# Minibinder variants against a PIN domain-containing protein

Target, a PIN domain-containing protein: MRFLLDTHAFLWFVLNDTRLSREALGLISDPKNDLLISPASYWEIAIKVSLGKYEIPSSFQSWIEHQISINNFEILPIRIAHAAKVATLSFHHRDPFDRLLAAQALSEQIPIISADRKLDLYSIERKW

Starting binder: SVDEKDLIRLARGAFRAGPPGALSPEERAFLERFLRGVQTDDDTPEDMADLKAFLDRYYRRFQ

A model of the two together, with the target as the first chain:
């Protein structure tokens, strides 16, 4: 089954952070599932690194590529249809990264792994 | 046999989501060291073979 990781789910998984729920960990760890990460997520992470809010052990590019590869994650590219979906999306979120993730999940009709209960206000299946 | 592409996801599942007592203290220390190396980008091909052997034995116990 295919699942979109939100930014925090991705980070908390690769950093072994206990804020990741046991249900989310179980879904991400199951080899029968395909885990998708959006460029919106690693763009958001890059911004936080540039602001000094995150420290990572190597160059940003090297670290992100390694974590995606070694965890066998798939990149879900941002398509024009996803951007178009953002244009009609209700304003339950103000954060442009969260809005794009919601739009991608809606457009692709896939569940999202996220602690963000505001996603329940869309027609998205949320796992946490 | 565990697929090599799934090793890290399975290792994290075994470390945190497995049944209580499923890992001995030595086994837990092994996984913890391995997962810390992955987080800091320090893993090697030899370490991946060791992890595969470990996970093959671990998951066989629950068949």
């Amino acid at each position: 089954m295919r699942f979109l990781l939100d930014t925090h789910a991705f980070l908390w998984f690769v950093l072994n952070d206990t804020r990741l729920s046991r249900e989310a960990l179980g879904l991400i760890s199951d080899p029968k599932n395909d885990l998708l990460i959006s460029p919106a997520s690693y763009w958001e992470i890059a911004i936080k690194v540039s602001l000094g809010k995150y420290e990572i052990p190597s160059s940003f590019q090297s670290w992100i590529e390694h974590q995606i590869s070694i965890n066998n994650f798939e990149i879900l590219p941002i398509r024009i249809a996803h951007a178009a979906k953002v244009a009609t999306l209700s304003f339950h979120h103000r954060d442009p990264f969260d809005r794009l993730l919601a739009a991608q999940a809606l457009s692709e009709q896939i569940p999202i792994i996220s602690a963000d209960r505001k996603l329940d206000l869309y027609s998205i299946e949320r796992k946490w | 046999s565990v697929d090599e592409k799934d090793l890290i996801r399975l290792a994290r599942g075994a470390f945190r989501a497995g049944p209580p007592g499923a890992l001995s203290p030595e086994e837990r220390a092994f996984l913890e060291r391995f997962l810390r190396g992955v987080q800091t980008d320090d893993d090697t091909p030899e370490d991946m073979a060791d992890l595969k052997a470990f996970l093959d034995r671990y998951y066989r116990r629950f068949q």

All structures and outcomes here are computed predictions, and none has been confirmed by experiment.

## The first helix and the stretch around binder position 39

If we introduce I8V, R16W and D41I into the starting binder, we see tighter predicted binding, and this mutant becomes the reference, the design that subsequent mutants are built on and compared with. In the first helix, Val8 keeps the contact with target Ile70. Trp16 lies against target Thr18 and Leu25 as the arginine does, but gives up hydrogen bonds to the backbone of target Asp17 and Leu20. In the loop after the second helix, Ile41 trades a hydrogen bond to target His66 for packing against both His66 and Trp63. Binder Arg12 also gains a hydrogen bond to target Asn16. Greater nonpolar burial may explain the gain, though no single substitution can be credited.

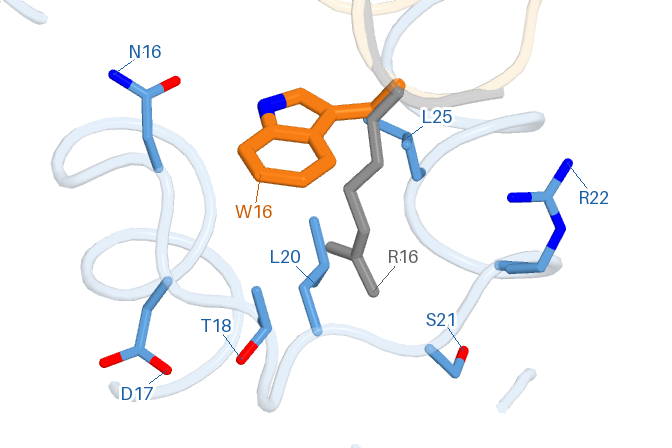
R16W, with the old side chain in gray, the new one in orange and target residues, including Thr18, Arg22 and Leu25, in blue. Each close-up shows one of several predicted models, with close polar atoms joined by dashes; the text counts only contacts that most of the models share.

V38D and Q39I modify the second helix, and predicted affinity falls sharply, so the reference stays. In the reference, Val38 rests on target Ile70 and Gln39 on target Leu15, whereas the mutant cannot be placed reliably on the target. A carboxylate beside Ile70 is plausibly costly, but the two effects are not separated here.

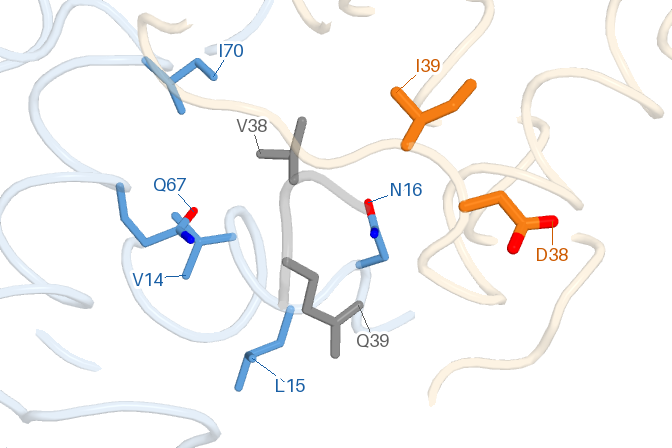
V38D and Q39I laid onto the reference pose, near target Leu15, Gln67 and Ile70.

Per the model, binding after R12H moves upward, and the substitution is carried forward. Arg12, in the first helix, touches target Phe13 and Val14 and hydrogen-bonds to their backbone, as well as to target Asn16 and Asn71. His12 keeps only the Phe13 packing and the Asn16 bond. Since contacts are lost, they do not explain the gain, although a compact ring may sit beside Phe13 more easily than a long, charged chain.

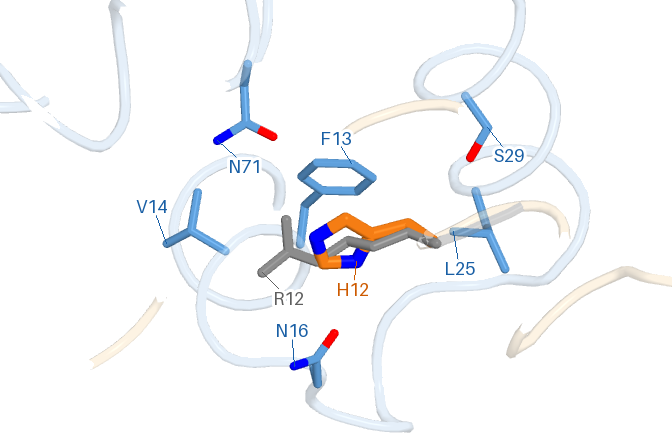
R12H among target Phe13, Val14, Asn16 and Asn71.

If we put in H12L, we see much looser predicted binding, and histidine stays. The model finds no dependable arrangement for this complex. Leucine could in principle cover target Phe13, but it has neither a flat ring nor a polar group to offer target Asn16, which suggests that nonpolar bulk alone is insufficient here.

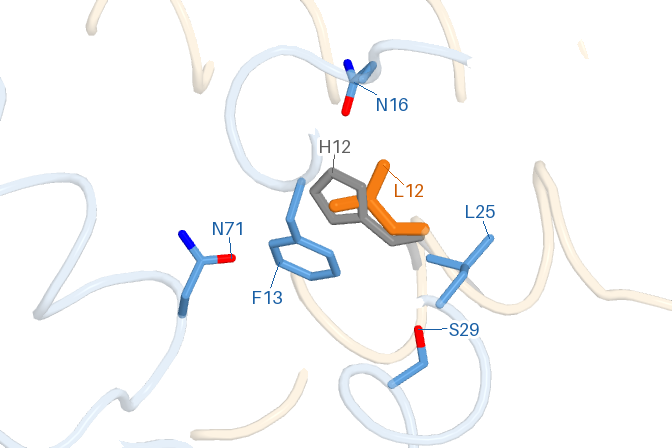
H12L with target Phe13, Asn16, Leu25 and Ser29.

With K5Y, R9L and V38E, the binder's computed affinity falls steeply, and none of the three is kept. The reference uses Lys5 to touch target Asn72 and Val38 to cover target Ile70. Its Arg9, in the first helix, lies among target Phe13, Ser29, Leu35, Asn71 and Phe73 and hydrogen-bonds to the backbone of target Ile28, Asp30 and Asn33. A leucine side chain cannot make those bonds, a likely cost, but the mutant's placement is uncertain and any of the substitutions could contribute.

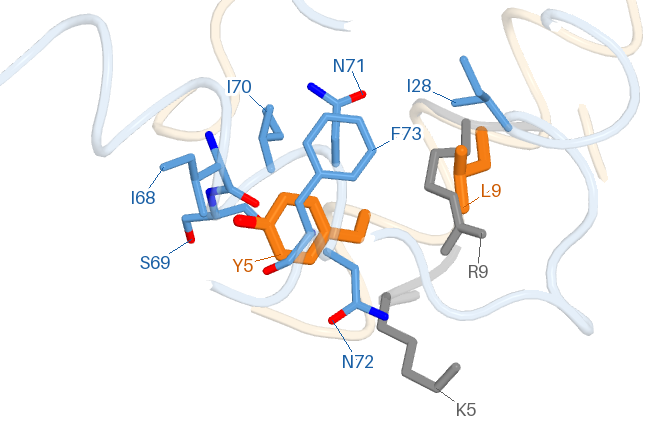
R9L and K5Y laid onto the reference pose, near target Ile28, Asn71, Asn72 and Phe73.

Per the model, binding after H12Y, W16R and A17L moves far below that of the reference, which is retained. All three lie along the first helix, where His12 meets target Phe13 and Asn16, Trp16 covers target Asn16, Thr18 and Leu25, and Ala17 only grazes target Arg22 and Leu25. No trustworthy bound structure emerges. Crowding at positions 12 and 17 and loss of the broad indole surface are all possible causes.

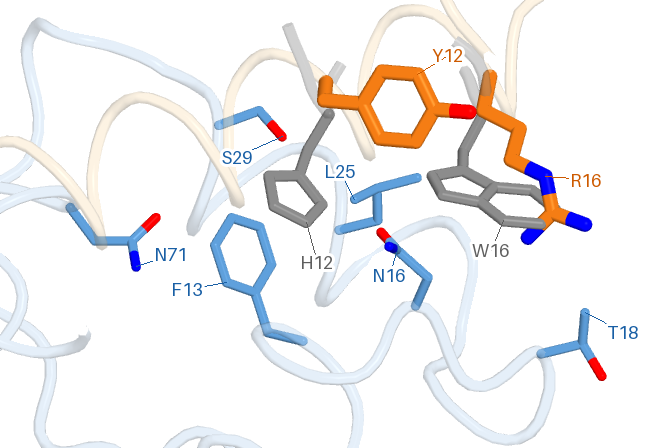
W16R and H12Y superimposed on the reference pose, with target Phe13, Asn16, Thr18 and Leu25.

If we introduce H12Y alone, predicted binding is again much looser, and His12 remains. Tyr12 packs against target Phe13 and Asn16 and bonds to the backbone of target Val14, in place of histidine's bond to Asn16. Meanwhile, binder Arg9 and Gly13 lose their backbone hydrogen bonds to target Ser29. The larger ring may be making its own contacts at the expense of how the helix sits.

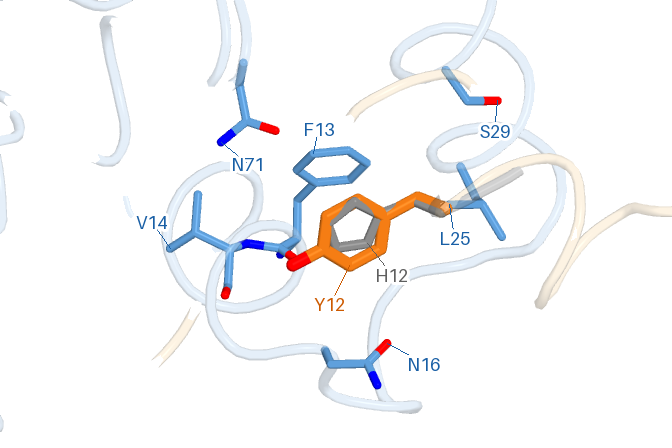
H12Y beside target Phe13, Val14, Asn16 and Ser29.

## The site around target Ile28 and Asn71, and its flanks

R9M and M48I modify the first and third helices, and expected affinity falls a long way, leaving the reference in place. Methionine resembles the aliphatic stem of Arg9 but lacks the guanidinium group that bonds to the target backbone. Isoleucine puts a branched side chain where Met48 leans on target Ile70. With no credible model of the complex, the loss cannot be divided between them.

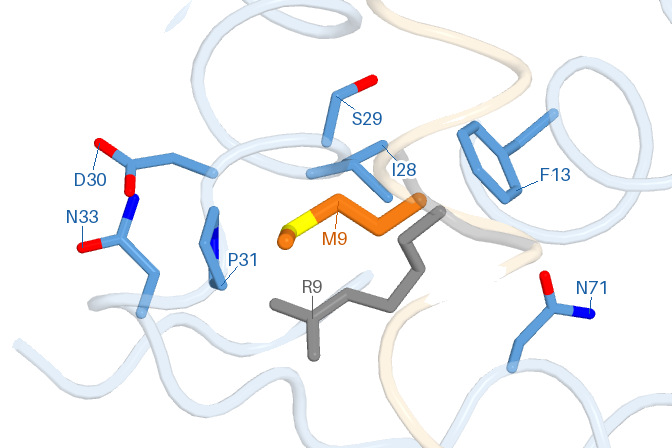
R9M laid onto the reference pose, near target Phe13, Ile28, Asp30 and Asn33.

Modelled binding after R9Y, L35Q and D43L moves sharply downward, and the mutant is set aside. Its position on the target is unresolved. Tyrosine is unlikely to reproduce the hydrogen bonds of Arg9, and leucine in the loop cannot keep the bond from Asp43 to target His66. The binder's Leu35, in the second helix, makes only glancing contact with target Asn16, so its contacts say little about the effect of glutamine.

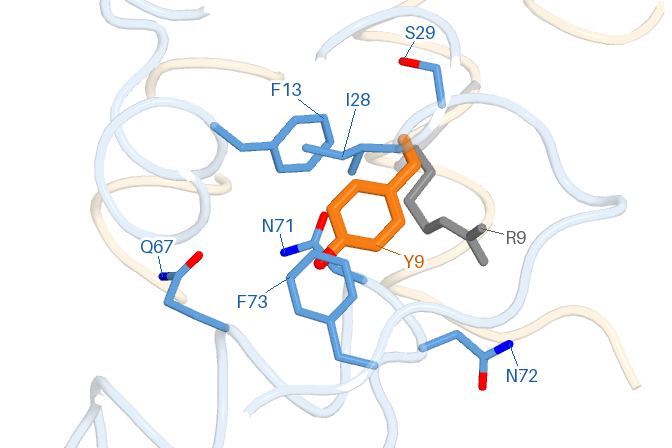
R9Y superimposed on the reference pose, with target Phe13, Ile28, Asn71 and Phe73.

If we make Q39I by itself, we see much looser predicted binding, so it is not adopted. Gln39 lies against target Leu15 and hydrogen-bonds to that residue's backbone, while its own backbone bonds to target Trp63. The mutant has no well-defined docking. Isoleucine branches close to the main chain and may fit poorly at this end of the second helix. The earlier loss with V38D and Q39I therefore need not come from the aspartate.

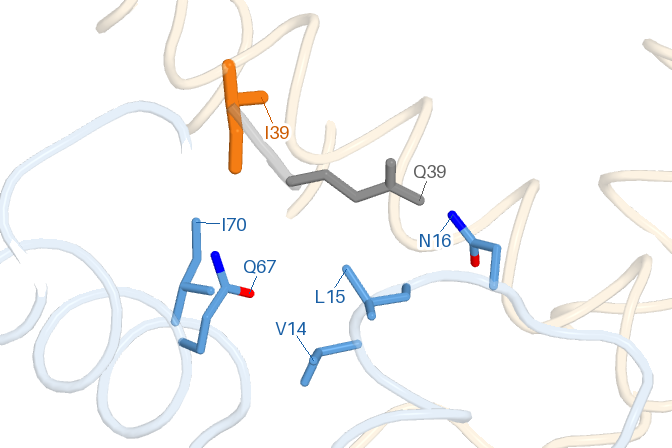
Q39I laid onto the reference pose, near target Val14, Leu15 and Asn16.

When the binder is modified by R9P, its predicted affinity falls heavily, and arginine stays. The model cannot settle on a bound orientation. Proline removes the side chain that reaches the backbone of target Ile28, Asp30 and Asn33, and it also tends to break helices. Even this single substitution may thus mix lost contacts with damage to the fold.

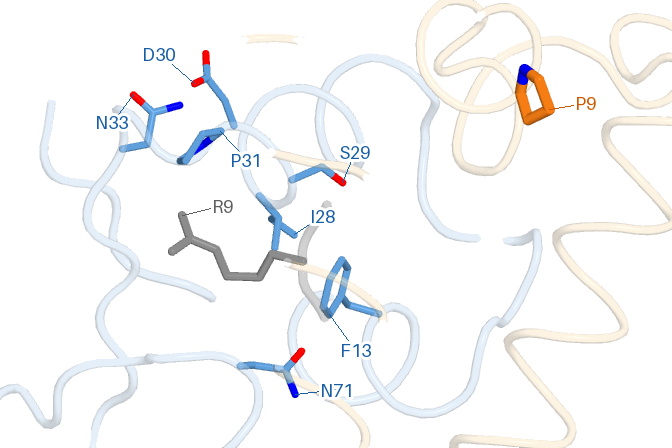
R9P superimposed on the reference pose, with target Ile28, Ser29, Asp30 and Asn33.

Per the model, binding after K5H moves far downward, and the reference is unchanged. Lys5, near the start of the first helix, simply rests against target Asn72, yet the histidine mutant yields no reliable complex. That modest contact does not explain so large a loss. Lysine's reach, charge or preference for helices may matter.

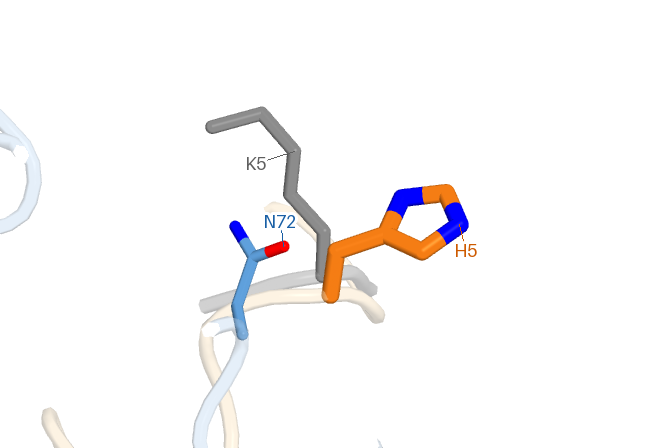
K5H beside target Asn72.

## The target helix around Leu25 and neighbouring contacts

If we introduce A17Q, predicted binding becomes much looser, and alanine is kept. Ala17 just brushes target Arg22 and Leu25, and with glutamine there the binder's placement becomes uncertain. A light contact need not mean spare room: the first helix may pass too close to the target to accept a longer, polar side chain.

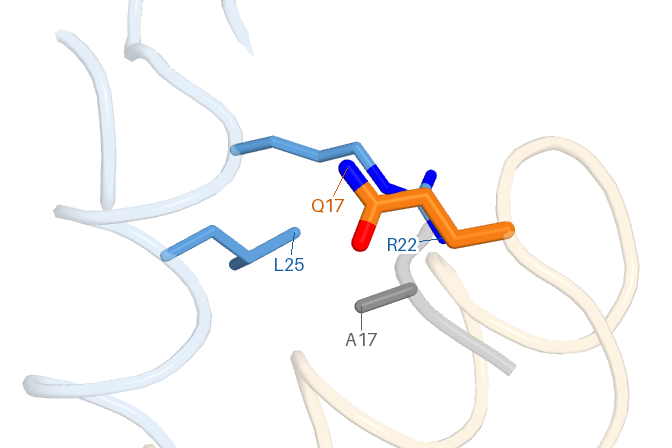
A17Q laid onto the reference pose, next to target Arg22 and Leu25.

With R9Y and T40V, computed affinity falls markedly, and neither is carried forward. Thr40, at the end of the second helix, touches target Pro57, and valine keeps its shape while removing the hydroxyl. The mutant gives no dependable contacts to inspect. Loss of the Arg9 hydrogen bonds is the likelier cause, given the other mutants at that position, but T40V is not tested alone.

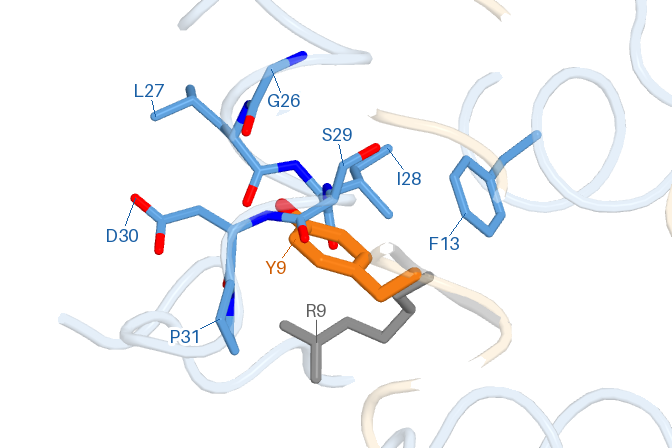
R9Y superimposed on the reference pose, near target Phe13, Ile28, Ser29 and Pro31.

Modelled binding after K5Q and G13Y moves far below the reference, so both are dropped. Gln5 keeps only a faint contact with target Asn72. Binder Gly13 makes a backbone hydrogen bond to target Ser29, whereas Tyr13 presses against target Leu25, Gly26 and Ser29. Binder His12 gains a bond to the backbone of target Phe13, but Arg9 loses its bond to target Asp30 and its contact with target Leu35, and Trp16 loses its backbone bond to target Arg22. The tyrosine may wedge the helix out of position, though replacing Lys5 could also contribute.

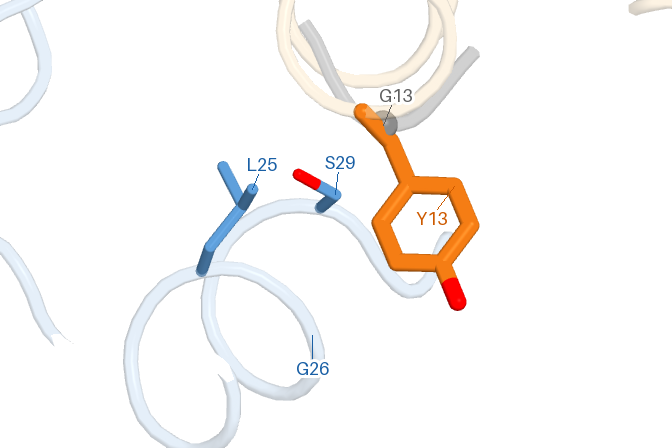
G13Y against target Leu25, Gly26 and Ser29.

## Positions outside the interface and the contact with target Leu15

If we introduce L7A and A14V, we see tighter predicted binding, and this mutant becomes the reference. Both positions are in the first helix, and neither touches the target consistently before or after. The only contact change is that Trp16 loses its backbone bond to target Arg22, which does not account for the gain. An effect on the binder's own packing is possible.

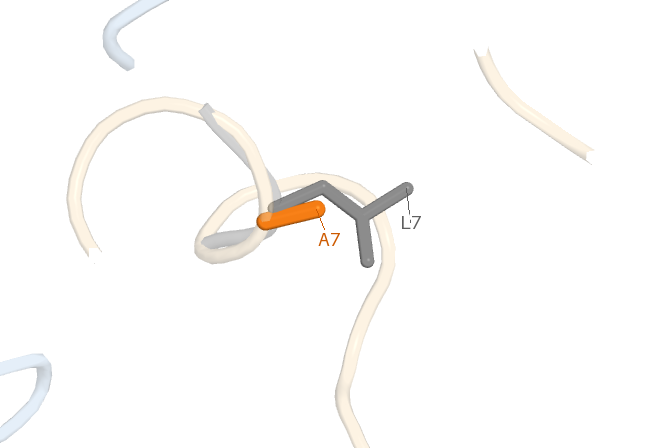
L7A, with no target residue near enough to be drawn.

Q39A and F62Q modify the second and third helices, and predicted affinity rises, so both are kept. Ala39 gives up glutamine's hydrogen bond to target Leu15 but retains the packing there and the backbone bond to target Trp63. Position 62 has no lasting target contact with either side chain. The backbone of binder Leu35 gains a bond to target Asn16, while His12 loses its bond to that residue. Set beside Q39I, this suggests that shape at position 39 matters more than the side-chain hydrogen bond, although the gain belongs to the pair.

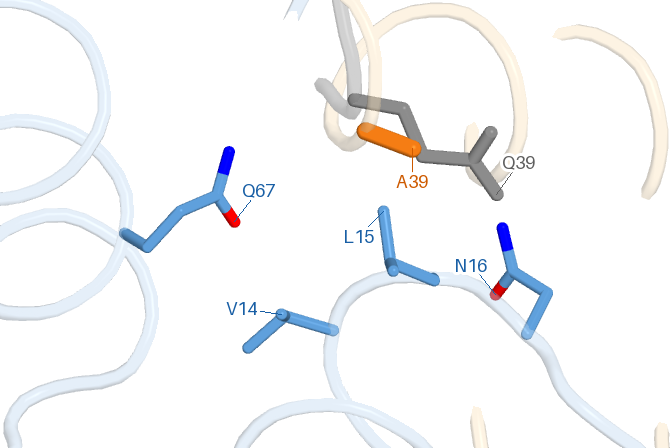
Q39A with target Val14, Leu15, Asn16 and Gln67.

## What the target asks of a binder

The best design overall carries L7A, I8V, R12H, A14V, R16W, Q39A, D41I and F62Q, and is predicted to bind far more tightly than the starting binder.

Its sequence: SVDEKDAVRLAHGVFWAGPPGALSPEERAFLERFLRGVATIDDTPEDMADLKAFLDRYYRRQQ

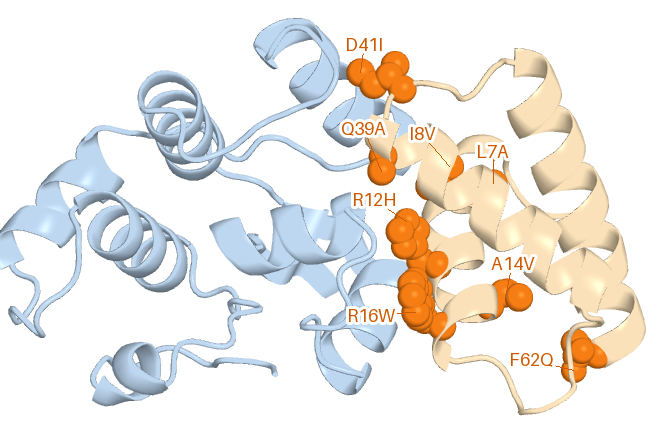
The whole final complex, with the target in pale blue, the binder in pale orange and side chains that differ from the start as orange spheres.

The predictions favor a first helix anchored by Arg9, which packs among target Phe13, Leu35 and Phe73 and hydrogen-bonds to the backbone of target Ile28, Asp30 and Asn33. Every mutant replacing it fares far worse, though only proline is tried alone. Position 12, against target Phe13, prefers a compact polar ring: histidine outranks arginine and far outranks leucine or tyrosine. Lysine is favored at position 5, and small residues appear best at 13 and 17, where the binder passes target Leu25 and Ser29.

Nonpolar packing from Trp16 onto target Thr18 and Leu25, and from Ile41 onto target Trp63 and His66, is favored as part of a set with Val8. Binder Val8, Val38 and Met48 together cover target Ile70, and Asp43 bonds to target His66. Position 39, against target Leu15, accepts alanine or glutamine, neither of which branches near the backbone.

The clearest things to avoid, as predicted from single substitutions, are histidine at binder position 5, proline at 9, leucine or tyrosine at 12, glutamine at 17 and isoleucine at 39. Acidic residues at 38 and a bulky ring at 13 also warrant caution, although that evidence comes only from combined substitutions.